Client: The target is a nucleotidyltransferase from a Planctomycetales bacterium. Its sequence is: MKGDFIPLWPSAGVLPPVDVIEPTSQARSPYRITLTDLVLRFATSVDRCRILDGLLRYRKALHSAGLSKGFQWIDGSFLENVELIRGRSPGDIDVVTFFELPSGTTEFDLDREHPNLFDHAFVKATYFVDSYPQNLDTPPNELVWWSSYWYGVWSHQRDSLLWKGFLSIDLDIADDLDASLQLVKLTKEVESS

The starting design is a 63-residue minibinder: SKVEKLEEILEVIERFARQMKRVLRRVEENGGKFTDKEEIELLVLLHRFRKQVSHFEKSLKEN

This is the structural model for those sequences.
Amino acid sequence: MKGDFIPLWPSAGVLPPVDVIEPTSQARSPYRITLTDLVLRFATSVDRCRILDGLLRYRKALHSAGLSKGFQWIDGSFLENVELIRGRSPGDIDVVTFFELPSGTTEFDLDREHPNLFDHAFVKATYFVDSYPQNLDTPPNELVWWSSYWYGVWSHQRDSLLWKGFLSIDLDIADDLDASLQLVKLTKEVESS
Amino acid sequence: SKVEKLEEILEVIERFARQMKRVLRRVEENGGKFTDKEEIELLVLLHRFRKQVSHFEKSLKEN
Repeated sequence: MKGDFIPLWPSAGVLPPVDVIEPTSQARSPYRITLTDLVLRFATSVDRCRILDGLLRYRKALHSAGLSKGFQWIDGSFLENVELIRGRSPGDIDVVTFFELPSGTTEFDLDREHPNLFDHAFVKATYFVDSYPQNLDTPPNELVWWSSYWYGVWSHQRDSLLWKGFLSIDLDIADDLDASLQLVKLTKEVESS
Repeated sequence: SKVEKLEEILEVIERFARQMKRVLRRVEENGGKFTDKEEIELLVLLHRFRKQVSHFEKSLKEN
């Protein structure tokens, strides 16, 4: 079953955060999409394909560490039409990973056993992801605060403060194989153009 | 044991220090200016470190 639809870019080159005609509707940011939807929409250049491959490898590392329940918010200039608006390619992708702890594991066990996955510089160098982990077992009042913080950070274009939309993808592994196969196909297409 | 717990928190402190040094180095290379992403990185890094210290304190109270 398909998730939400990724809106087209308007002239401003950002995803619309809400339906302007019905601004309270549930058809709003973050748009709940599949990993395959992300790949199909954004694998449009060699640089974008490289970043998406990094994201897929990052997800595989998370899954191997037992982090397979939760969701990820995808944002940053990667979701913008930066080629047209700024004349450049994106350099990375911003990801907040909202994860549930694996059964019988504490957050501190994860940090000890997988320190590189929680090292922002390592993840960025290895996977091209600006990574922000968010433990879903955080007490509710703190989780509300952090979720509001993340929403605020990702909902505005940095320089203009233009309100923009972003995406949500399930952390579950179910779609990763299909997304990977589509990325291989699309990578060959962009490399041969 | 308390020795093992002390060794664990020491490793946490050393990782935190290395991560902070990398942030500082990038800020210095940018003429002393923090970007928004570096401010977010610092906030998250401090938050995670604070949680580790709190966990260590609690572990010292438990037998």

What is the site like?

Consultant: It combines aromatic surfaces, including target F108, W146 and W150, with acidic patches. Residues numbered up to 63 here are the binder's, and higher ones are the target's. All structures and outcomes come from computation, not measurement. Each trial is compared with the parent, the best design so far.

Client: In helix 2, K37 forms salt bridges with target D92, D94 and D130, while I40 rests against Y132, W150 and V153. Is K37Y+I40L predicted to bind more tightly than the parent?

Consultant: No, predicted binding is weaker. The variant cannot be placed reliably, so its contacts are unknown. Removing a positive charge from an acidic cluster is a plausible cost, though I40L may contribute.

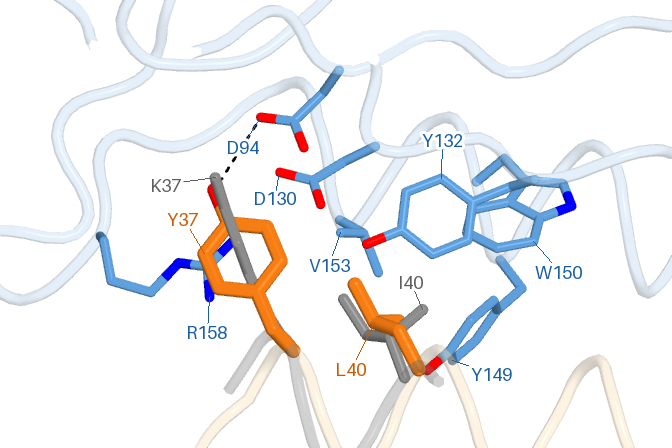
K37Y+I40L, with old side chains gray, new ones orange and target residues blue, including D94, D130, Y132 and W150. The close-ups each come from a single predicted structure, whose polar contacts are dashed; the discussion ignores those that don't recur across predictions.

Client: F16, in helix 1, has no lasting contact with the target. Does modelled binding get worse or better with F16L?

Consultant: Better, most likely, so this becomes the parent. L16 makes no lasting contact either, but I9 now meets target F108, and V12 meets D111 and R112. E41 loses its hydrogen bond to H120 and its proximity to the like-charged D130, and R48 loses its salt bridge to E107. A smaller side chain may let helix 1 settle differently.

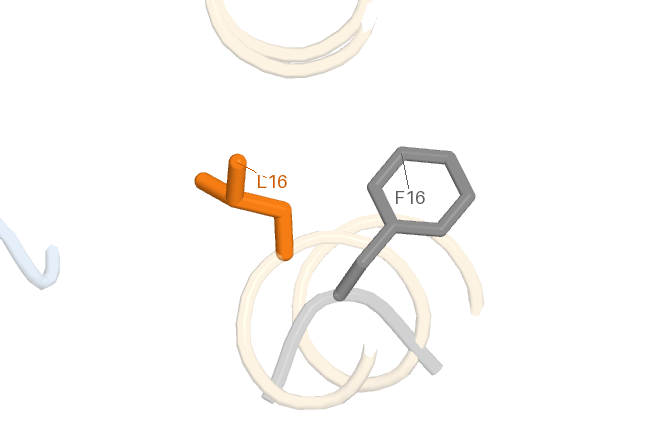
F16L, with no target residue near enough to draw.

Client: R15 hydrogen-bonds to the backbone of target D111 and touches P115, while I40 lies against Y132, W150 and V153. What does R15G+I40F do to predicted binding?

Consultant: It is expected to weaken binding. F40 adds Y149 and W154 to its neighbours, but G15 loses touch with the target. Those lost contacts, or glycine's tendency to loosen helices, may outweigh the extra packing.

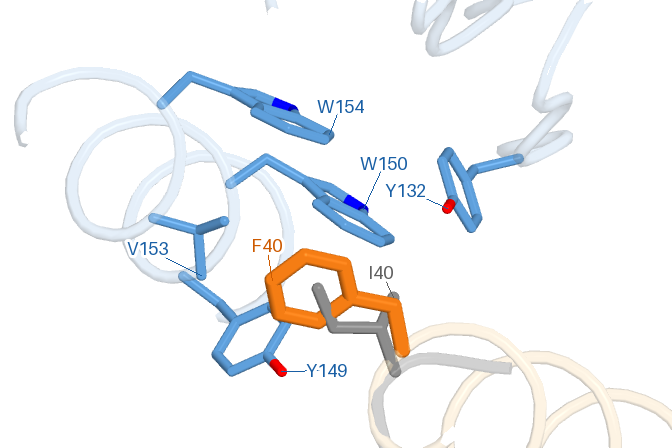
I40F among target Y132, Y149, W150, V153 and W154.

Client: In helix 2, E41 touches target H120, and R48 has a salt bridge to D111 and a hydrogen bond to the F118 backbone. Is E41D+R48K expected to bind more tightly?

Consultant: No, computed binding is far weaker. D41 keeps H120 and hydrogen-bonds to Y132, but K48 only grazes F118, and V12 and L43 lose contacts. Lysine keeps the charge, yet probably cannot span two partners as arginine's broad guanidinium group does.

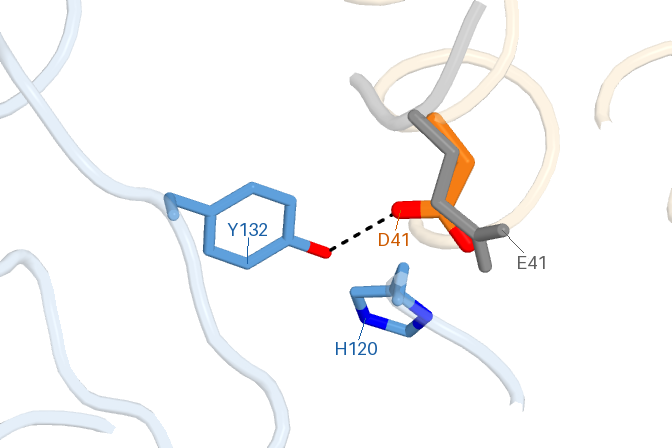
E41D beside target H120 and Y132.

Client: E8, in helix 1, touches target F108 and forms a salt bridge with R112. H47, in helix 2, hydrogen-bonds to E142 and leans on W146. Is the prediction worse or better with E8D+H47Y?

Consultant: Better, most likely, and both swaps carry forward. D8 and Y47 preserve those contacts, Y47 also presses against E142, and V44 reaches W146, though K37 now sits near the like-charged K124. The larger ring may fill the space better, but either swap could be responsible.

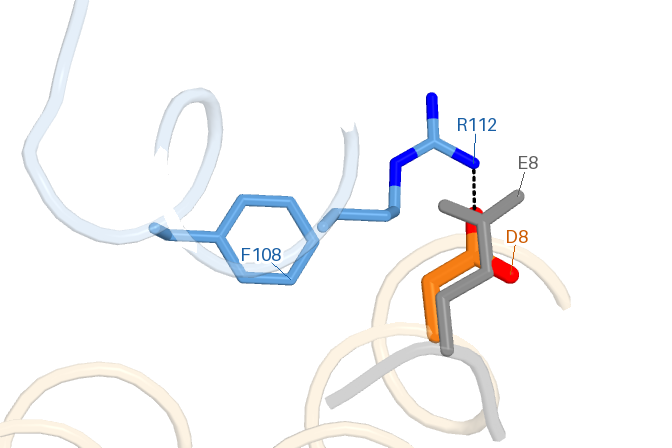
E8D beside target F108 and R112.

Client: E41 lies against target H120, and H55, further along helix 2, against F108. What does E41I+H55F do?

Consultant: It strengthens predicted binding, and the parent takes both. I41 and F55 keep the same partners. More hydrophobic side chains may suit those two target rings, although the contacts alone do not explain the gain.

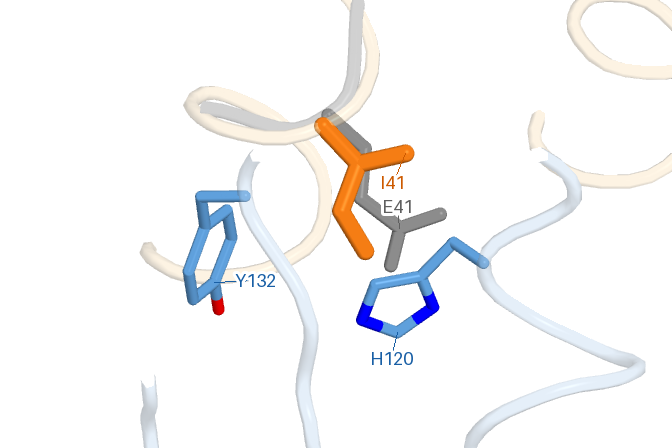
E41I beside target H120 and Y132.

Client: V12 sits against target F108, D111 and R112, and I41 against H120. Does V12I+I41E bind more tightly in the model?

Consultant: No, modelled binding is weaker. I12 loses R112, and Q52 slips off F108, while K37 no longer presses on D130. E41 hydrogen-bonds to H120, but that may not repay the cost of partly burying a charge. The added bulk at 12 could also matter.

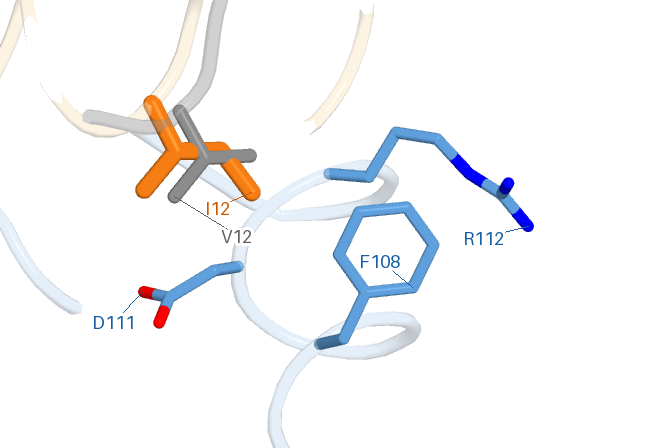
V12I with target F108, D111 and R112.

Client: Q52, in helix 2, touches target F108 and hydrogen-bonds to D111. Does predicted binding get worse or better with Q52E?

Consultant: Much worse, most likely. E52 still touches F108, but places a negative charge beside D111. The shape hardly changes, so the likely cause is trading a hydrogen-bond donor for a repelling carboxylate.

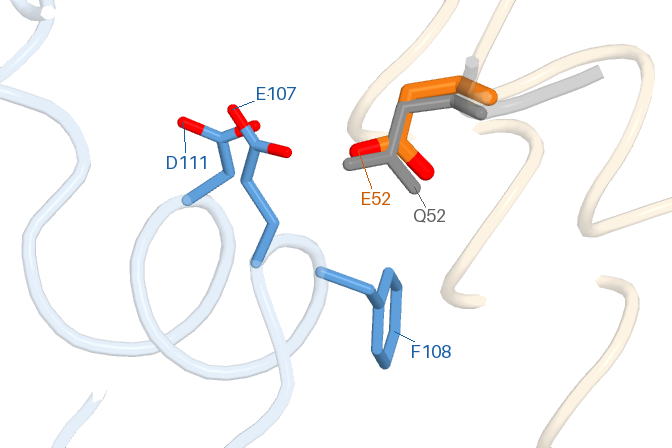
Q52E with target E107, F108 and D111.

Client: I9, in helix 1, rests on target F108. What does I9V do?

Consultant: Nothing notable; predicted binding holds steady, and the parent keeps I9. V9 still reaches F108, so the extra carbon seems dispensable.

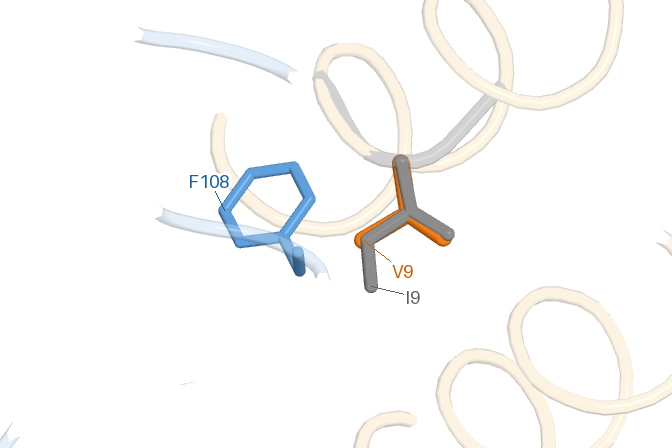
I9V beside target F108.

Client: R15 contacts the target's D111 backbone and P115, while Y47 hydrogen-bonds to E142 and lies on W146. Is R15L+Y47A predicted to bind more tightly?

Consultant: No, it is predicted to bind far more weakly. L15 still touches P115 and A47 still touches W146, but both hydrogen bonds disappear. Their loss, along with the much smaller side chain at 47, probably accounts for the drop.

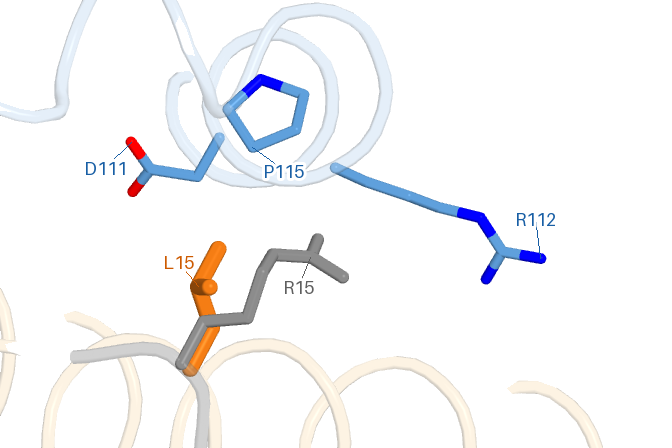
R15L with target D111, R112 and P115.

Client: Y47 engages target E142 and W146, and R48 holds D111 and the F118 backbone. Is computed binding worse or better with Y47L+R48K?

Consultant: Far worse, most likely. L47 keeps only W146, K48 merely brushes P133, and Q52 loses its bond to D111, although R15 gains a salt bridge there. Both variants carrying K48 fare badly, which points to arginine's importance without isolating it.

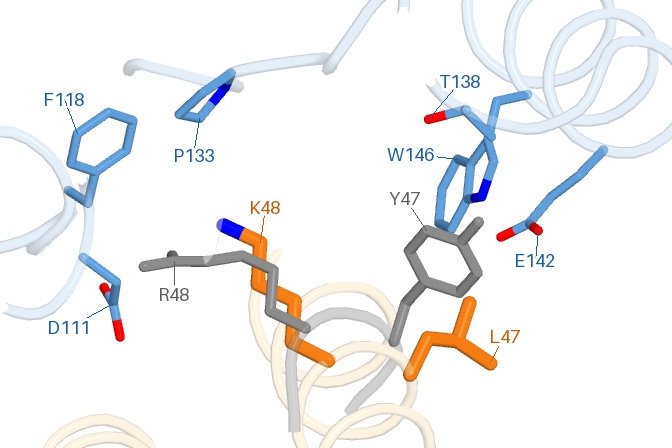
Y47L+R48K with target D111, F118, P133, E142 and W146.

Client: L43, in helix 2, nestles against target W146 and Y149, and R48 again holds D111 and F118. What does L43Y+R48E do?

Consultant: It greatly weakens predicted binding. Y43 scarcely reaches either ring, and E48 loses both of arginine's interactions and sits near E107. Charge reversal beside an acidic patch is a likely cause, though tyrosine may also fit poorly.

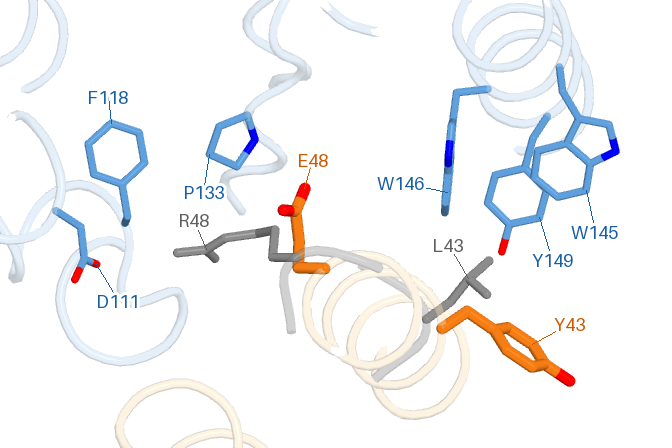
L43Y+R48E with target D111, F118, W146 and Y149.

Client: R15 meets target D111 and P115, Y47 meets E142 and W146, and F55 meets F108. Is R15Q+Y47F+F55L expected to bind more tightly than the parent?

Consultant: No, expected binding is weaker. Q15 makes only glancing contact, F47 touches both partners without the hydrogen bond, and L55 stays on F108 while Q52 leaves it. Several small losses may be adding up.

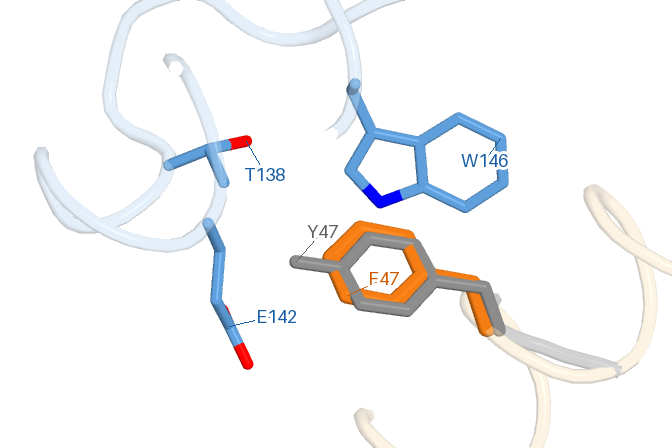
Y47F with target T138, E142 and W146.

Client: V53, in helix 2, has no consistent target contact. Is the prediction worse or better with V53A?

Consultant: Most likely neither, so V53 stays. A53 does not engage the target either, which probably explains the tolerance.

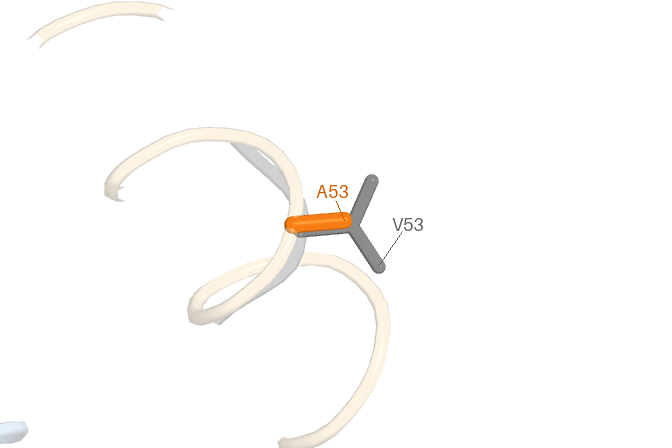
V53A, with no target residue close enough to show.

Client: Y47 bonds to target E142 and touches W146, while Q52 bonds to D111 and touches F108. What does Y47H+Q52E do?

Consultant: It sharply weakens modelled binding. H47 retains both partners, but E52 loses both interactions and brings its charge close to D111. Since Q52E alone causes a large drop, it is probably the main problem here.

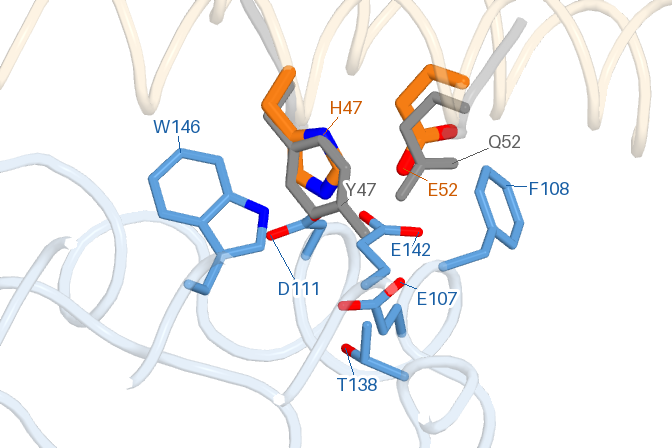
Y47H+Q52E with target F108, D111, E142 and W146.

Client: In helix 2, D36 just brushes target R158, Y47 contacts E142 and W146, and K51 forms a salt bridge with E107. Is D36L+Y47R+K51Y predicted to bind more tightly?

Consultant: Yes, predicted binding is tighter, and all three join the parent. L36 has no stable target contact. R47 stays on W146 and exchanges E142 for hydrogen bonds to Q134 and the P133 backbone. Y51 lies against E107 and bonds to its backbone, while R48 adds packing with F118 and F55 with T106. The new hydrogen bonds may seat helix 2 more snugly, but no single swap can take the credit.

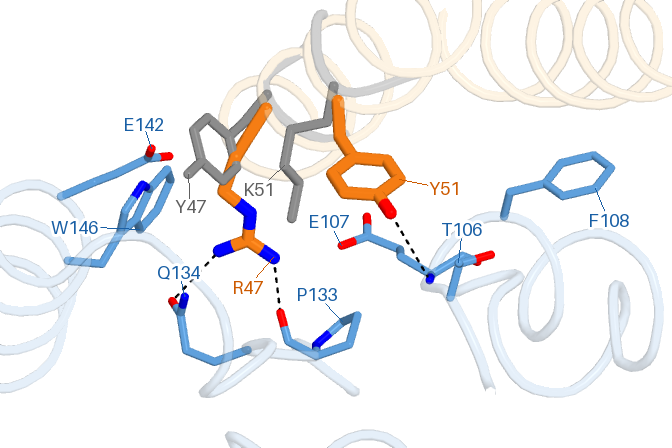
Y47R+K51Y with target T106, E107, P133, Q134 and W146.

Client: I9 touches target F108, and V44, in helix 2, sits among P133, W146 and W150. Does modelled binding get worse or better with I9W+V44I?

Consultant: Worse, most likely. W9 keeps F108, I44 adds Y132, and I40 gains Y149, so the contacts do not explain the decline. One or both larger side chains may crowd the interface.

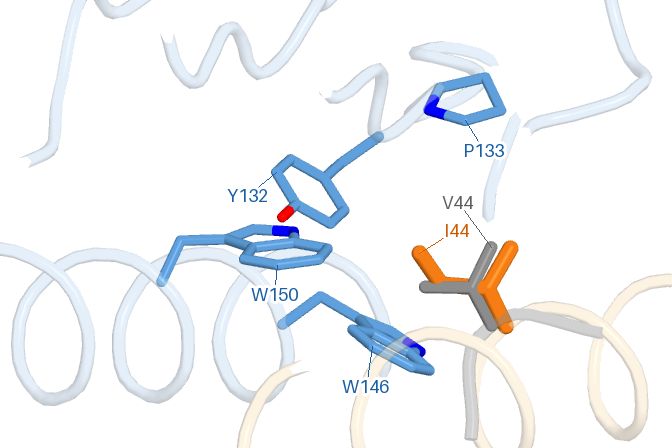
V44I among target Y132, P133, W146 and W150.

Client: Which design comes out best overall?

Consultant: The one carrying E8D+F16L+D36L+E41I+H47R+K51Y+H55F. It is predicted to bind far better than the start, with a confidently modelled interface: SKVEKLEDILEVIERLARQMKRVLRRVEENGGKFTLKEEIILLVLLRRFRYQVSFFEKSLKEN

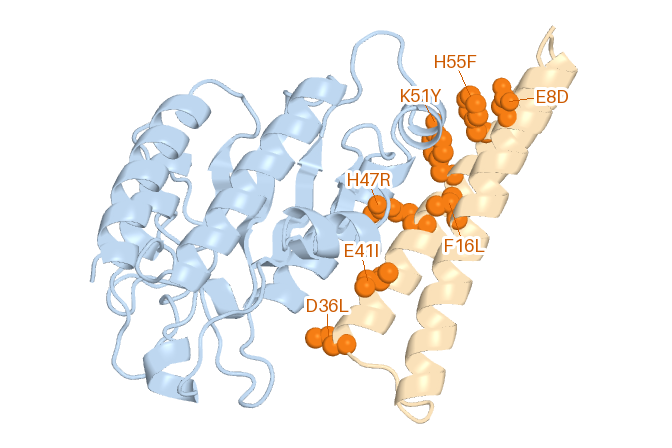
The whole final complex, with the target pale blue, the binder pale orange and side chains that differ from the start as orange spheres.

Client: What does this target want from a binder?

Consultant: The predictions favor a hydrophobic stretch of helix 2 with moderately sized side chains: I40, L43 and V44 against the aromatic surface around target W146 and W150, and I41 against H120. They favor positive charges facing the acids, with K37 at D92, D94 and D130, and R48 at D111, which also takes a hydrogen bond from the neutral Q52. Position 47 seems to suit a large side chain that both covers W146 and donates hydrogen bonds, and the best design puts aromatics at 51 and 55, against E107 and F108.

On helix 1, they favor leucine over phenylalanine at 16, compact hydrophobic residues at 9 and 12 near F108, and R15 reaching the D111 backbone. The clearest thing to avoid is an acid at 52. Combined swaps also argue, less directly, against replacing R48, K37 or R15, removing hydrogen bonding at 47, or adding bulk at 9, 12, 40, 43 or 44.